# Shaping a nanobody against phosphopantetheine adenylyltransferase

Our target is phosphopantetheine adenylyltransferase from Candidatus Helarchaeota archaeon: MLHVVGVAGTFGPLHIGHEVLLRKAFEVGEKVLVALTTEAMLQRKELKEKIPPYDTRKEHLERFLKAEGFEGRYEIIPLDDPYGVAITLEEQEGIVTSEDTRKGAEKINKIRKERGMKPLKIFTIKLVSARDGKPISSTRMRKSEIDSEGNLKD

Our starting nanobody, numbered sequentially along its chain, is: QVQLVESGGGLVQAGGSLRLSCAASGRISDFYVAGWFRQAPGKEREFVAAIFVTIGLTYYADSVKGRFTISRDNAKNTVYLQMNSLKPEDTAVYYCAATRGGGSRGRKPEDYDYWGQGTQVTVSS

Structure prediction before any mutation:
Amino acid sequence: MLHVVGVAGTFGPLHIGHEVLLRKAFEVGEKVLVALTTEAMLQRKELKEKIPPYDTRKEHLERFLKAEGFEGRYEIIPLDDPYGVAITLEEQEGIVTSEDTRKGAEKINKIRKERGMKPLKIFTIKLVSARDGKPISSTRMRKSEIDSEGNLKD
Amino acid sequence: QVQLVESGGGLVQAGGSLRLSCAASGRISDFYVAGWFRQAPGKEREFVAAIFVTIGLTYYADSVKGRFTISRDNAKNTVYLQMNSLKPEDTAVYYCAATRGGGSRGRKPEDYDYWGQGTQVTVSS
Repeated sequence: MLHVVGVAGTFGPLHIGHEVLLRKAFEVGEKVLVALTTEAMLQRKELKEKIPPYDTRKEHLERFLKAEGFEGRYEIIPLDDPYGVAITLEEQEGIVTSEDTRKGAEKINKIRKERGMKPLKIFTIKLVSARDGKPISSTRMRKSEIDSEGNLKD
Repeated sequence: QVQLVESGGGLVQAGGSLRLSCAASGRISDFYVAGWFRQAPGKEREFVAAIFVTIGLTYYADSVKGRFTISRDNAKNTVYLQMNSLKPEDTAVYYCAATRGGGSRGRKPEDYDYWGQGTQVTVSS
């Protein structure tokens, strides 16, 4: 088990794929930095106007994390850029990604190497599929295609 | 309405130690990061150290790493800066700061919403 790991996302709205990602972070890390995207990061998101405000997403995330029993083991921190504290915090040892976000962690490790920092250990989970075989995503929920567990909507 | 009040500054000989305290009027657990900055005469305010309030993870400016230790006591709503092996170049006004939001790295003054009035630290040779 690593001492400090990071995980990042918009988490708006939360779905079962996010829950798998978050649980993995607490499985491999004693302490978890949960980097939550601010509006600055959302400029290119499809249906960005349907993304809940930062504070709302944080409240929903807190509710999930507390219900899982992780209170005291996490800090939710704002993420204004793709790298956040991962390129400045030497004490971070790992990062948990999905298959579609792994490239970001590889870029972080390139920057960490350039700065003489130890590389993060990258843990990658498979994307969780909805009932139609396609990945669950918050964008699909915002489009009303699926619910938070991947069930299809008419 | 949160107020931050520093104490523990003073005059000390090079090689000596000081411990700064920063008392918050509200719950310090309502912030995600608390930290210390310093400003020497004629220079810009610079980052010294910060702590993630809940998990206790710390980080430091290169110039103080290994000599300074930041800590917190959430029950007392207080953040501390233990300064060891002090040098004349550590002479500055030290400011406590905290934030509930803001920038992603917590190393810039703009990343902090709440500030104390500062306490003078003078290191004589």

All the structures and binding effects here come from computation, not measurement.

## CDR2 and its neighbouring loops

We begin with F52L and G102S. The binder's Phe52, in CDR2, rests on the target's strand residues Leu33, Glu75 and Ile77, while Gly102, in CDR3, grazes target Pro78 and Asp80. Applied to this binder, the pair is predicted to be highly detrimental to binding. No reliable pose emerges, so the starting sequence remains our working design. Leucine may cover the strands less well than a flat ring, but we cannot separate the two mutations.

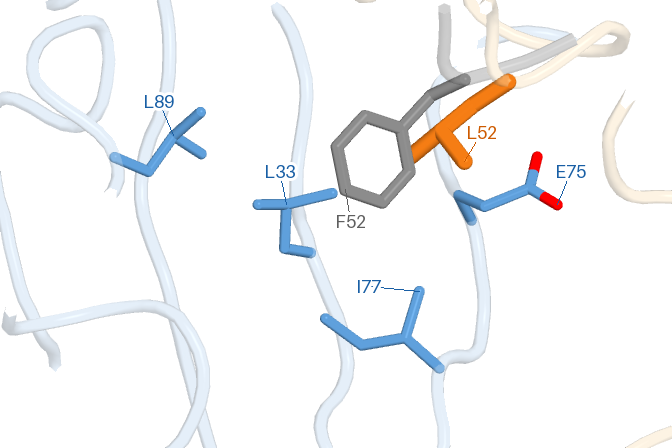
F52L is shown with the old side chain in gray, the new one in orange, and target Leu33, Glu75, Ile77 and Leu89 in blue. Only one of the repeated predictions is pictured each time, with dashes for its possible hydrogen bonds; the text goes by what most predictions agree on, which may be fewer bonds.

Now take Y59T with R107K. Tyr59, in CDR2, leans on target Leu89, and Arg107, in CDR3, just brushes target Thr88. Judged against the working design, this candidate's predicted hold is looser. Its placement is uncertain. Perhaps threonine is too short to reach Leu89, although the lysine could also be responsible.

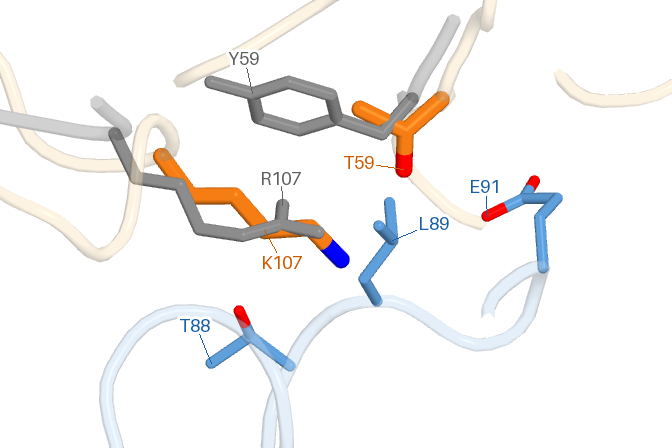
Y59T and R107K appear with target Thr88, Leu89 and Glu91.

What about L57Y alone? Leu57, in CDR2, sits against target Val4, Leu89 and Glu91. Set against the working design, the variant is expected to be a much weaker binder. There is no trustworthy pose to inspect, but a reasonable inference is that a space suited to leucine cannot take a longer, rigid ring with a polar tip.

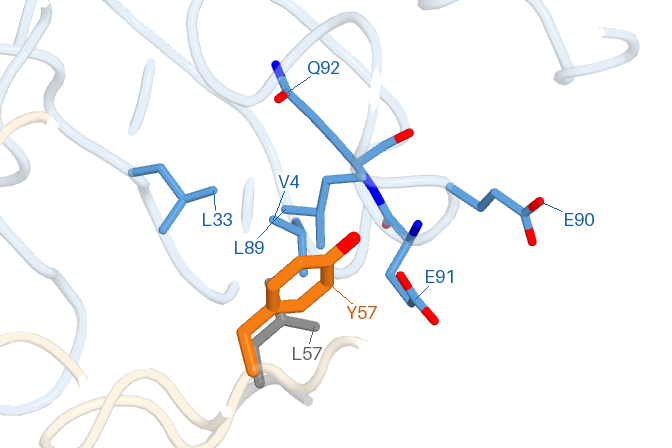
L57Y is laid onto the earlier design's pose, among target residues including Val4, Leu33, Leu89 and Glu91.

Next come T58Y and R107Y, both at lightly engaged positions. Thr58, in CDR2, skims target Leu89 and Glu91, as the binder's Arg107 does Thr88. Here the predicted affinity goes down. The complex is too uncertain to tell us why, or which tyrosine matters.

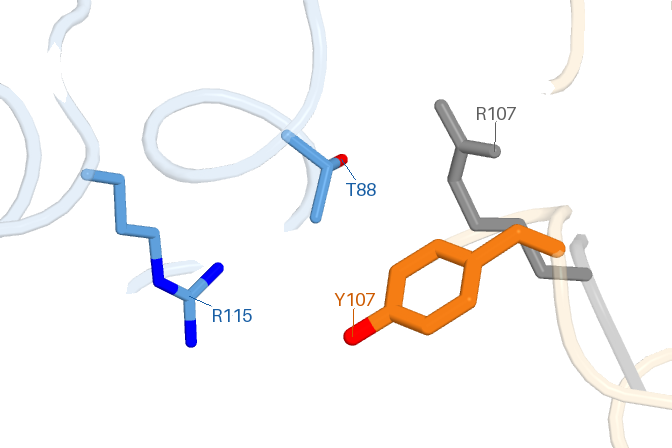
R107Y is drawn with target Thr88 and Arg115.

Consider Y32W with I55W. Tyr32, in CDR1, lies on target Glu75, Ile77 and Pro78. Ile55, in CDR2, touches target Lys31, Leu33, Arg73 and Tyr74, with backbone hydrogen bonds to Lys31 and Glu75. We flag this candidate as probably far looser than the working design. It finds no convincing pose. One or both tryptophans may be too bulky to let the loops approach the target's strands.

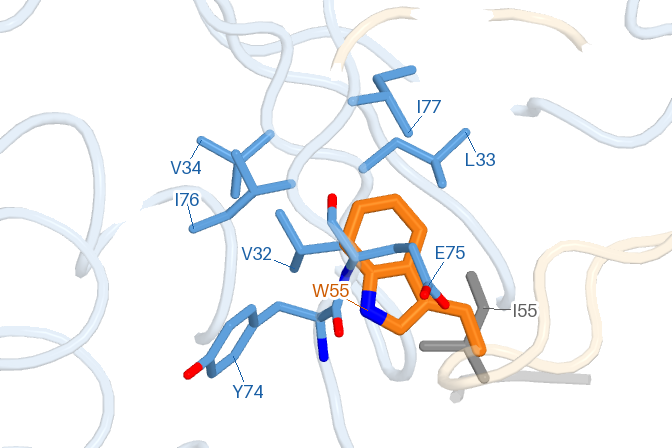
I55W is overlaid on the earlier design's pose, with target Val32 to Val34 and Tyr74 to Ile77.

Another candidate combines T58R and R105S. The binder's Thr58 has only its glancing contacts, whereas Arg105, in CDR3, forms a salt bridge with target Asp81 and rests on Ile87. The prediction is that this variant binds worse. With no dependable pose, it is tempting to blame removal of the salt bridge, but the new arginine at 58 is an equally possible cause.

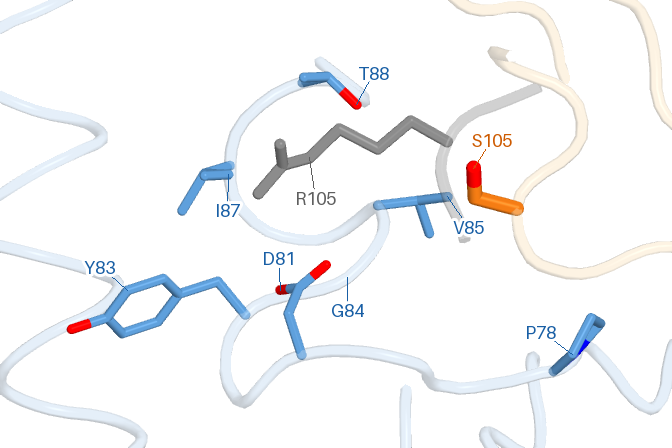
R105S is shown with target residues including Asp81, Val85, Ile87 and Thr88.

Now we pair F52Y with T58L. That adds a hydroxyl to the binder ring lying on target Leu33, Glu75 and Ile77, and puts a hydrophobic side chain near target Leu89 and Glu91. Together, the mutations are predicted to harm binding severely. The nanobody cannot be placed with confidence. Burying a hydroxyl against nonpolar residues could be costly, though this candidate does not isolate that effect.

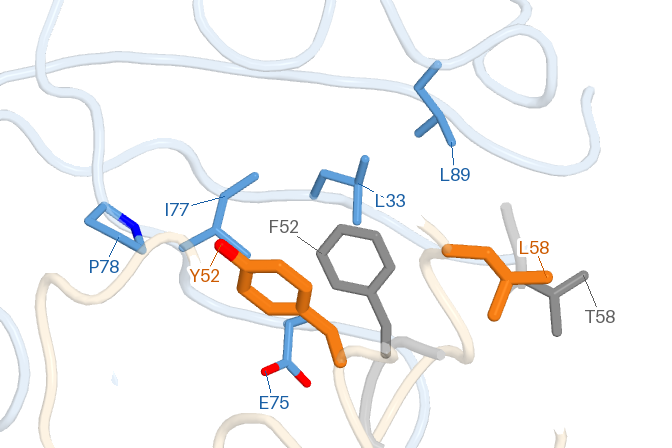
F52Y and T58L appear with target Leu33, Glu75, Ile77, Pro78 and Leu89.

Y32S and T54S both shorten binder side chains. Tyr32 covers target Glu75, Ile77 and Pro78. Thr54, in CDR2, touches target Gly72 and hydrogen-bonds to Glu75 through both backbone and side chain. Compared with the working design, the computed grip is far looser. The new contacts are unresolved. Serine cannot cover the surface that a tyrosine ring does, which may explain the loss, but T54S may contribute too.

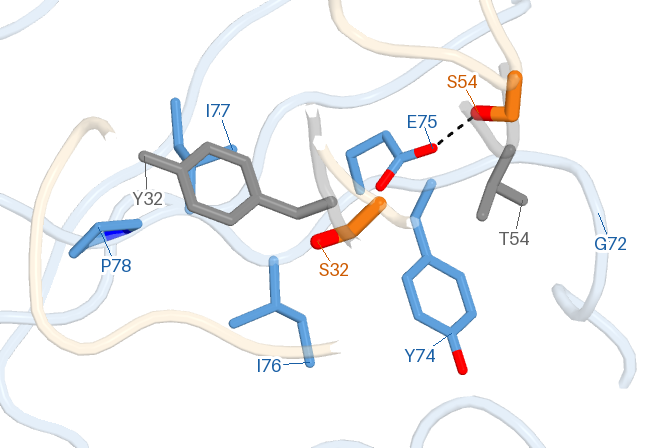
T54S and Y32S are drawn with target Gly72 and Tyr74 to Pro78.

## CDR3, Phe52 and the surface around target Thr88

We turn to R105D, which reverses the charge of the binder residue that pairs with target Asp81 and touches Ile87. Set against the working design, this variant is predicted to be a much stronger binder, and we carry it forward.

Asp105 gives up the old contacts and hydrogen-bonds to Thr88, on a target helix. Elsewhere, binder Ile55 loses contact with target Leu33, framework Lys65 loses its salt bridge to target Glu90, and CDR3's Ser104 loses its backbone hydrogen bond to target Asp80. Those losses make the size of the gain hard to explain from contacts alone. Possibly a short hydrogen-bond acceptor lets CDR3 settle more comfortably against the helix. Serine is also short, but we saw it only alongside T58R.

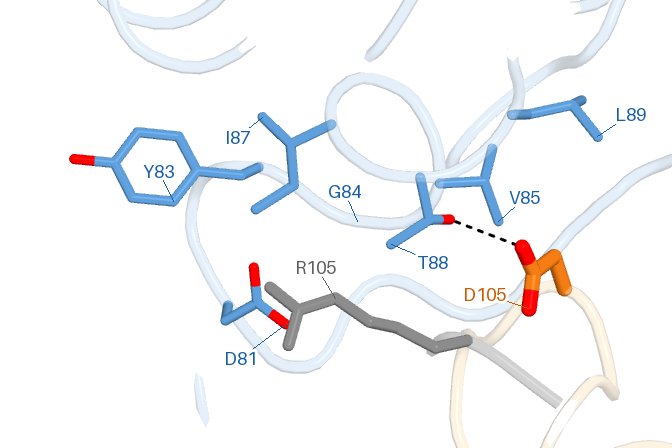
R105D is shown with target residues including Asp81, Val85, Ile87 and Thr88.

On this new working design we try R107N. The binder's Arg107 now lies at the fringe of target Thr88, Leu89 and Glu91. The computed affinity drops sharply, and no clear pose remains. Such faint contacts do not account for so large an effect. Arginine might support the loop's shape, or offer a longer-range attraction to Glu91.

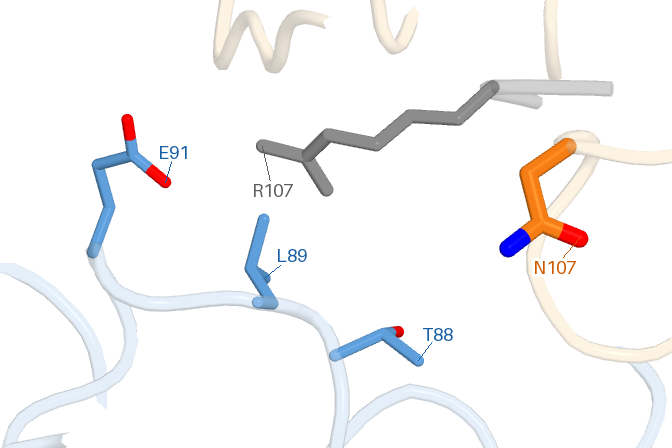
R107N appears with target Thr88, Leu89 and Glu91.

Here is F52Y by itself. In the working design, Phe52 contacts target Leu33, Glu75, Ile77 and now Leu89 as well. We mark this one as likely to bind far more loosely, according to the prediction. Tyr52 keeps Leu33 and Glu75 but loses Ile77 and Leu89, while binder Asp105 picks up target Val85. Since the hydroxyl is the only addition, it probably shifts the ring out of a snug hydrophobic seat.

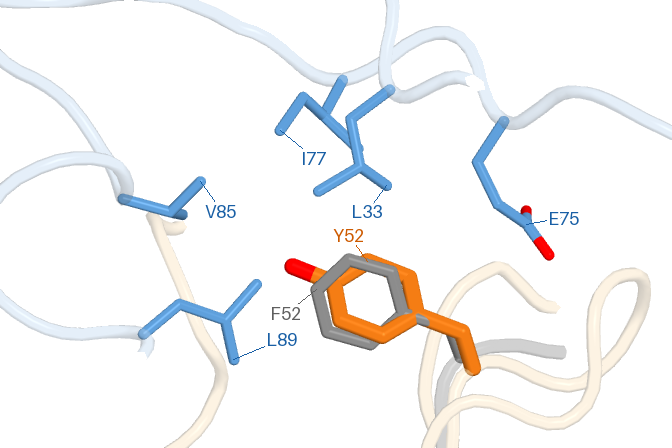
F52Y is drawn with target Leu33, Glu75, Ile77, Val85 and Leu89.

Back in CDR3, we combine R100A and G106L. Arg100 only grazes target Pro78, and Gly106 has no consistent partner. This variant is predicted to bind better, so both mutations join R105D in the working design.

Ala100 still grazes Pro78, while Leu106 now rests on target Val85. Binder Ser104 gains contact with target Gly84 and a backbone hydrogen bond to Thr88. Binder Asp105 trades its hydrogen bond to Thr88 for packing against it, and Leu57 lets go of target Leu89. Leucine meeting valine is a plausible hydrophobic gain, but we cannot assign the credit to either mutation alone.

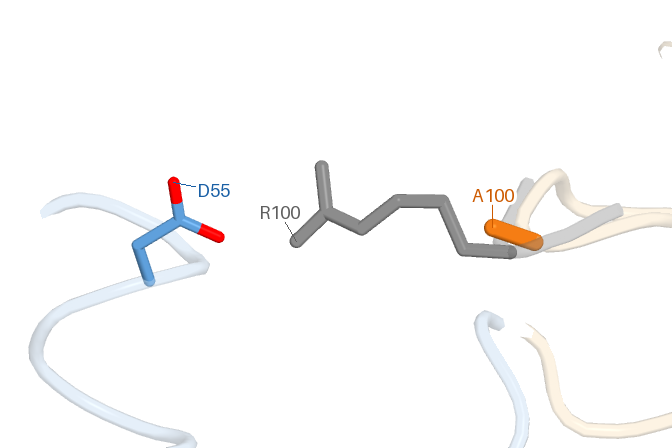
R100A is shown with target Asp55.

Staying in CDR3, take T99I and S104I. Thr99 makes no lasting contact with the target, and Ser104 has the links to Gly84 and Thr88 that we just met. In this binder, the pair is expected to be detrimental, and we leave it behind. Ile99 still has no steady partner. Ile104 keeps the backbone bond and touches target Gly84, Val85, Ile87 and Thr88, but binder Leu106 loses Val85. The two side chains may compete for one patch, or Ile99 may disturb the loop.

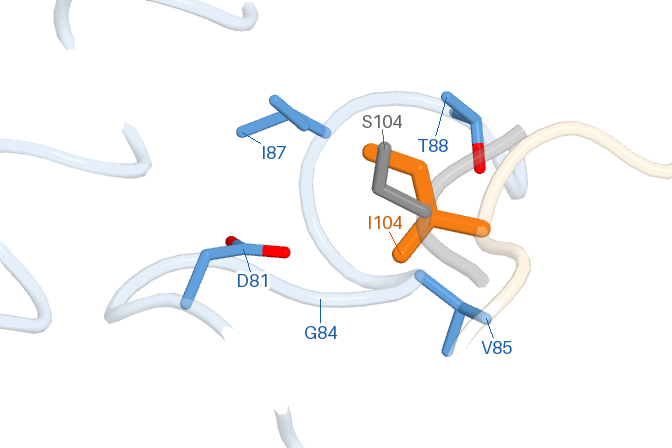
S104I appears with target Asp81, Gly84, Val85, Ile87 and Thr88.

## CDR1 and CDR2 around target Glu75

Now consider S29D with T54R. Ser29, in CDR1, has no regular target contact, while binder Thr54 touches Gly72 and hydrogen-bonds to Glu75. Judged against the working design, the modelled hold is about the same, so neither mutation is kept. Asp29 just reaches target Lys58. Arg54 loses Gly72 and the side-chain hydrogen bond, but lies against Glu75 and preserves the backbone bond. That suggests the backbone matters more here, unless the two mutations offset each other.

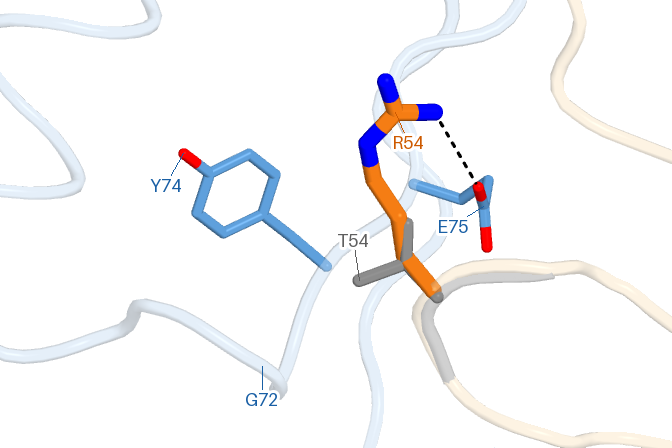
T54R is drawn with target Gly72, Tyr74 and Glu75.

Y32R with F52Q puts polar side chains in place of two binder rings, which between them cover target Leu33, Glu75, Ile77, Pro78 and Leu89. Beside the working design, this candidate is computed to be a far weaker binder. It has no reliable pose. Although arginine could in principle pair with Glu75, flexible polar groups are probably a poor match for this largely hydrophobic surface. Either mutation could be responsible.

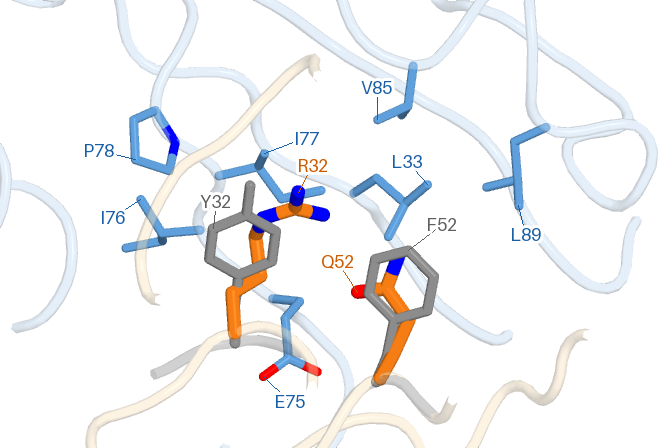
F52Q and Y32R are laid onto the earlier design's pose, with target residues including Leu33, Glu75, Ile77, Pro78 and Leu89.

## The interface as a whole

The best design carries R100A, R105D and G106L. It has a confidently modelled interface and is predicted to bind far better than the start.

Its sequence is: QVQLVESGGGLVQAGGSLRLSCAASGRISDFYVAGWFRQAPGKEREFVAAIFVTIGLTYYADSVKGRFTISRDNAKNTVYLQMNSLKPEDTAVYYCAATAGGGSDLRKPEDYDYWGQGTQVTVSS

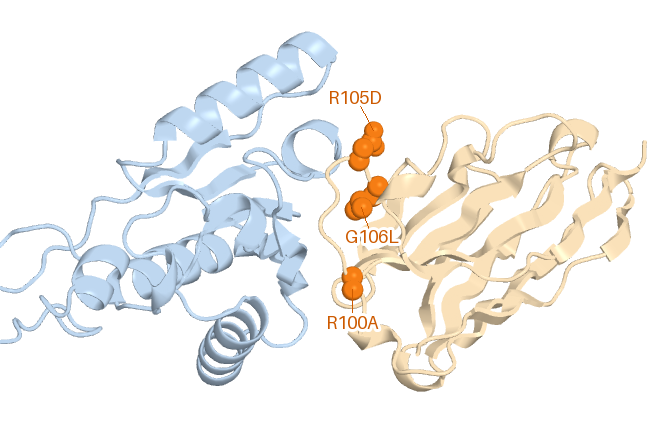
The whole final complex shows the target in pale blue and the binder in pale orange, with side chains that differ from the start as orange spheres.

So what does this target want? Over its strands and nearby loops, the predictions favor keeping the binder's Phe52 against Leu33, Ile77 and Leu89, and its Leu57 against Val4. They also favor aromatic Tyr32 and Tyr59 and aliphatic Ile55, though that evidence comes only from paired mutations. Binder positions 54 and 55 supply backbone hydrogen bonds to target Glu75, and the side chain at 54 appears to have some freedom.

At the target's helix, the predictions favor a small Ser104, aspartate over arginine at binder position 105 beside Thr88, and a hydrophobic Leu106 on Val85, accompanied by Ala100. They favor retaining Arg107 despite its slight contacts. And they argue against tyrosine at 52 or 57, against replacing the rings at 32 and 52 together with polar side chains, and against added CDR3 bulk that may displace a neighbour from the helix.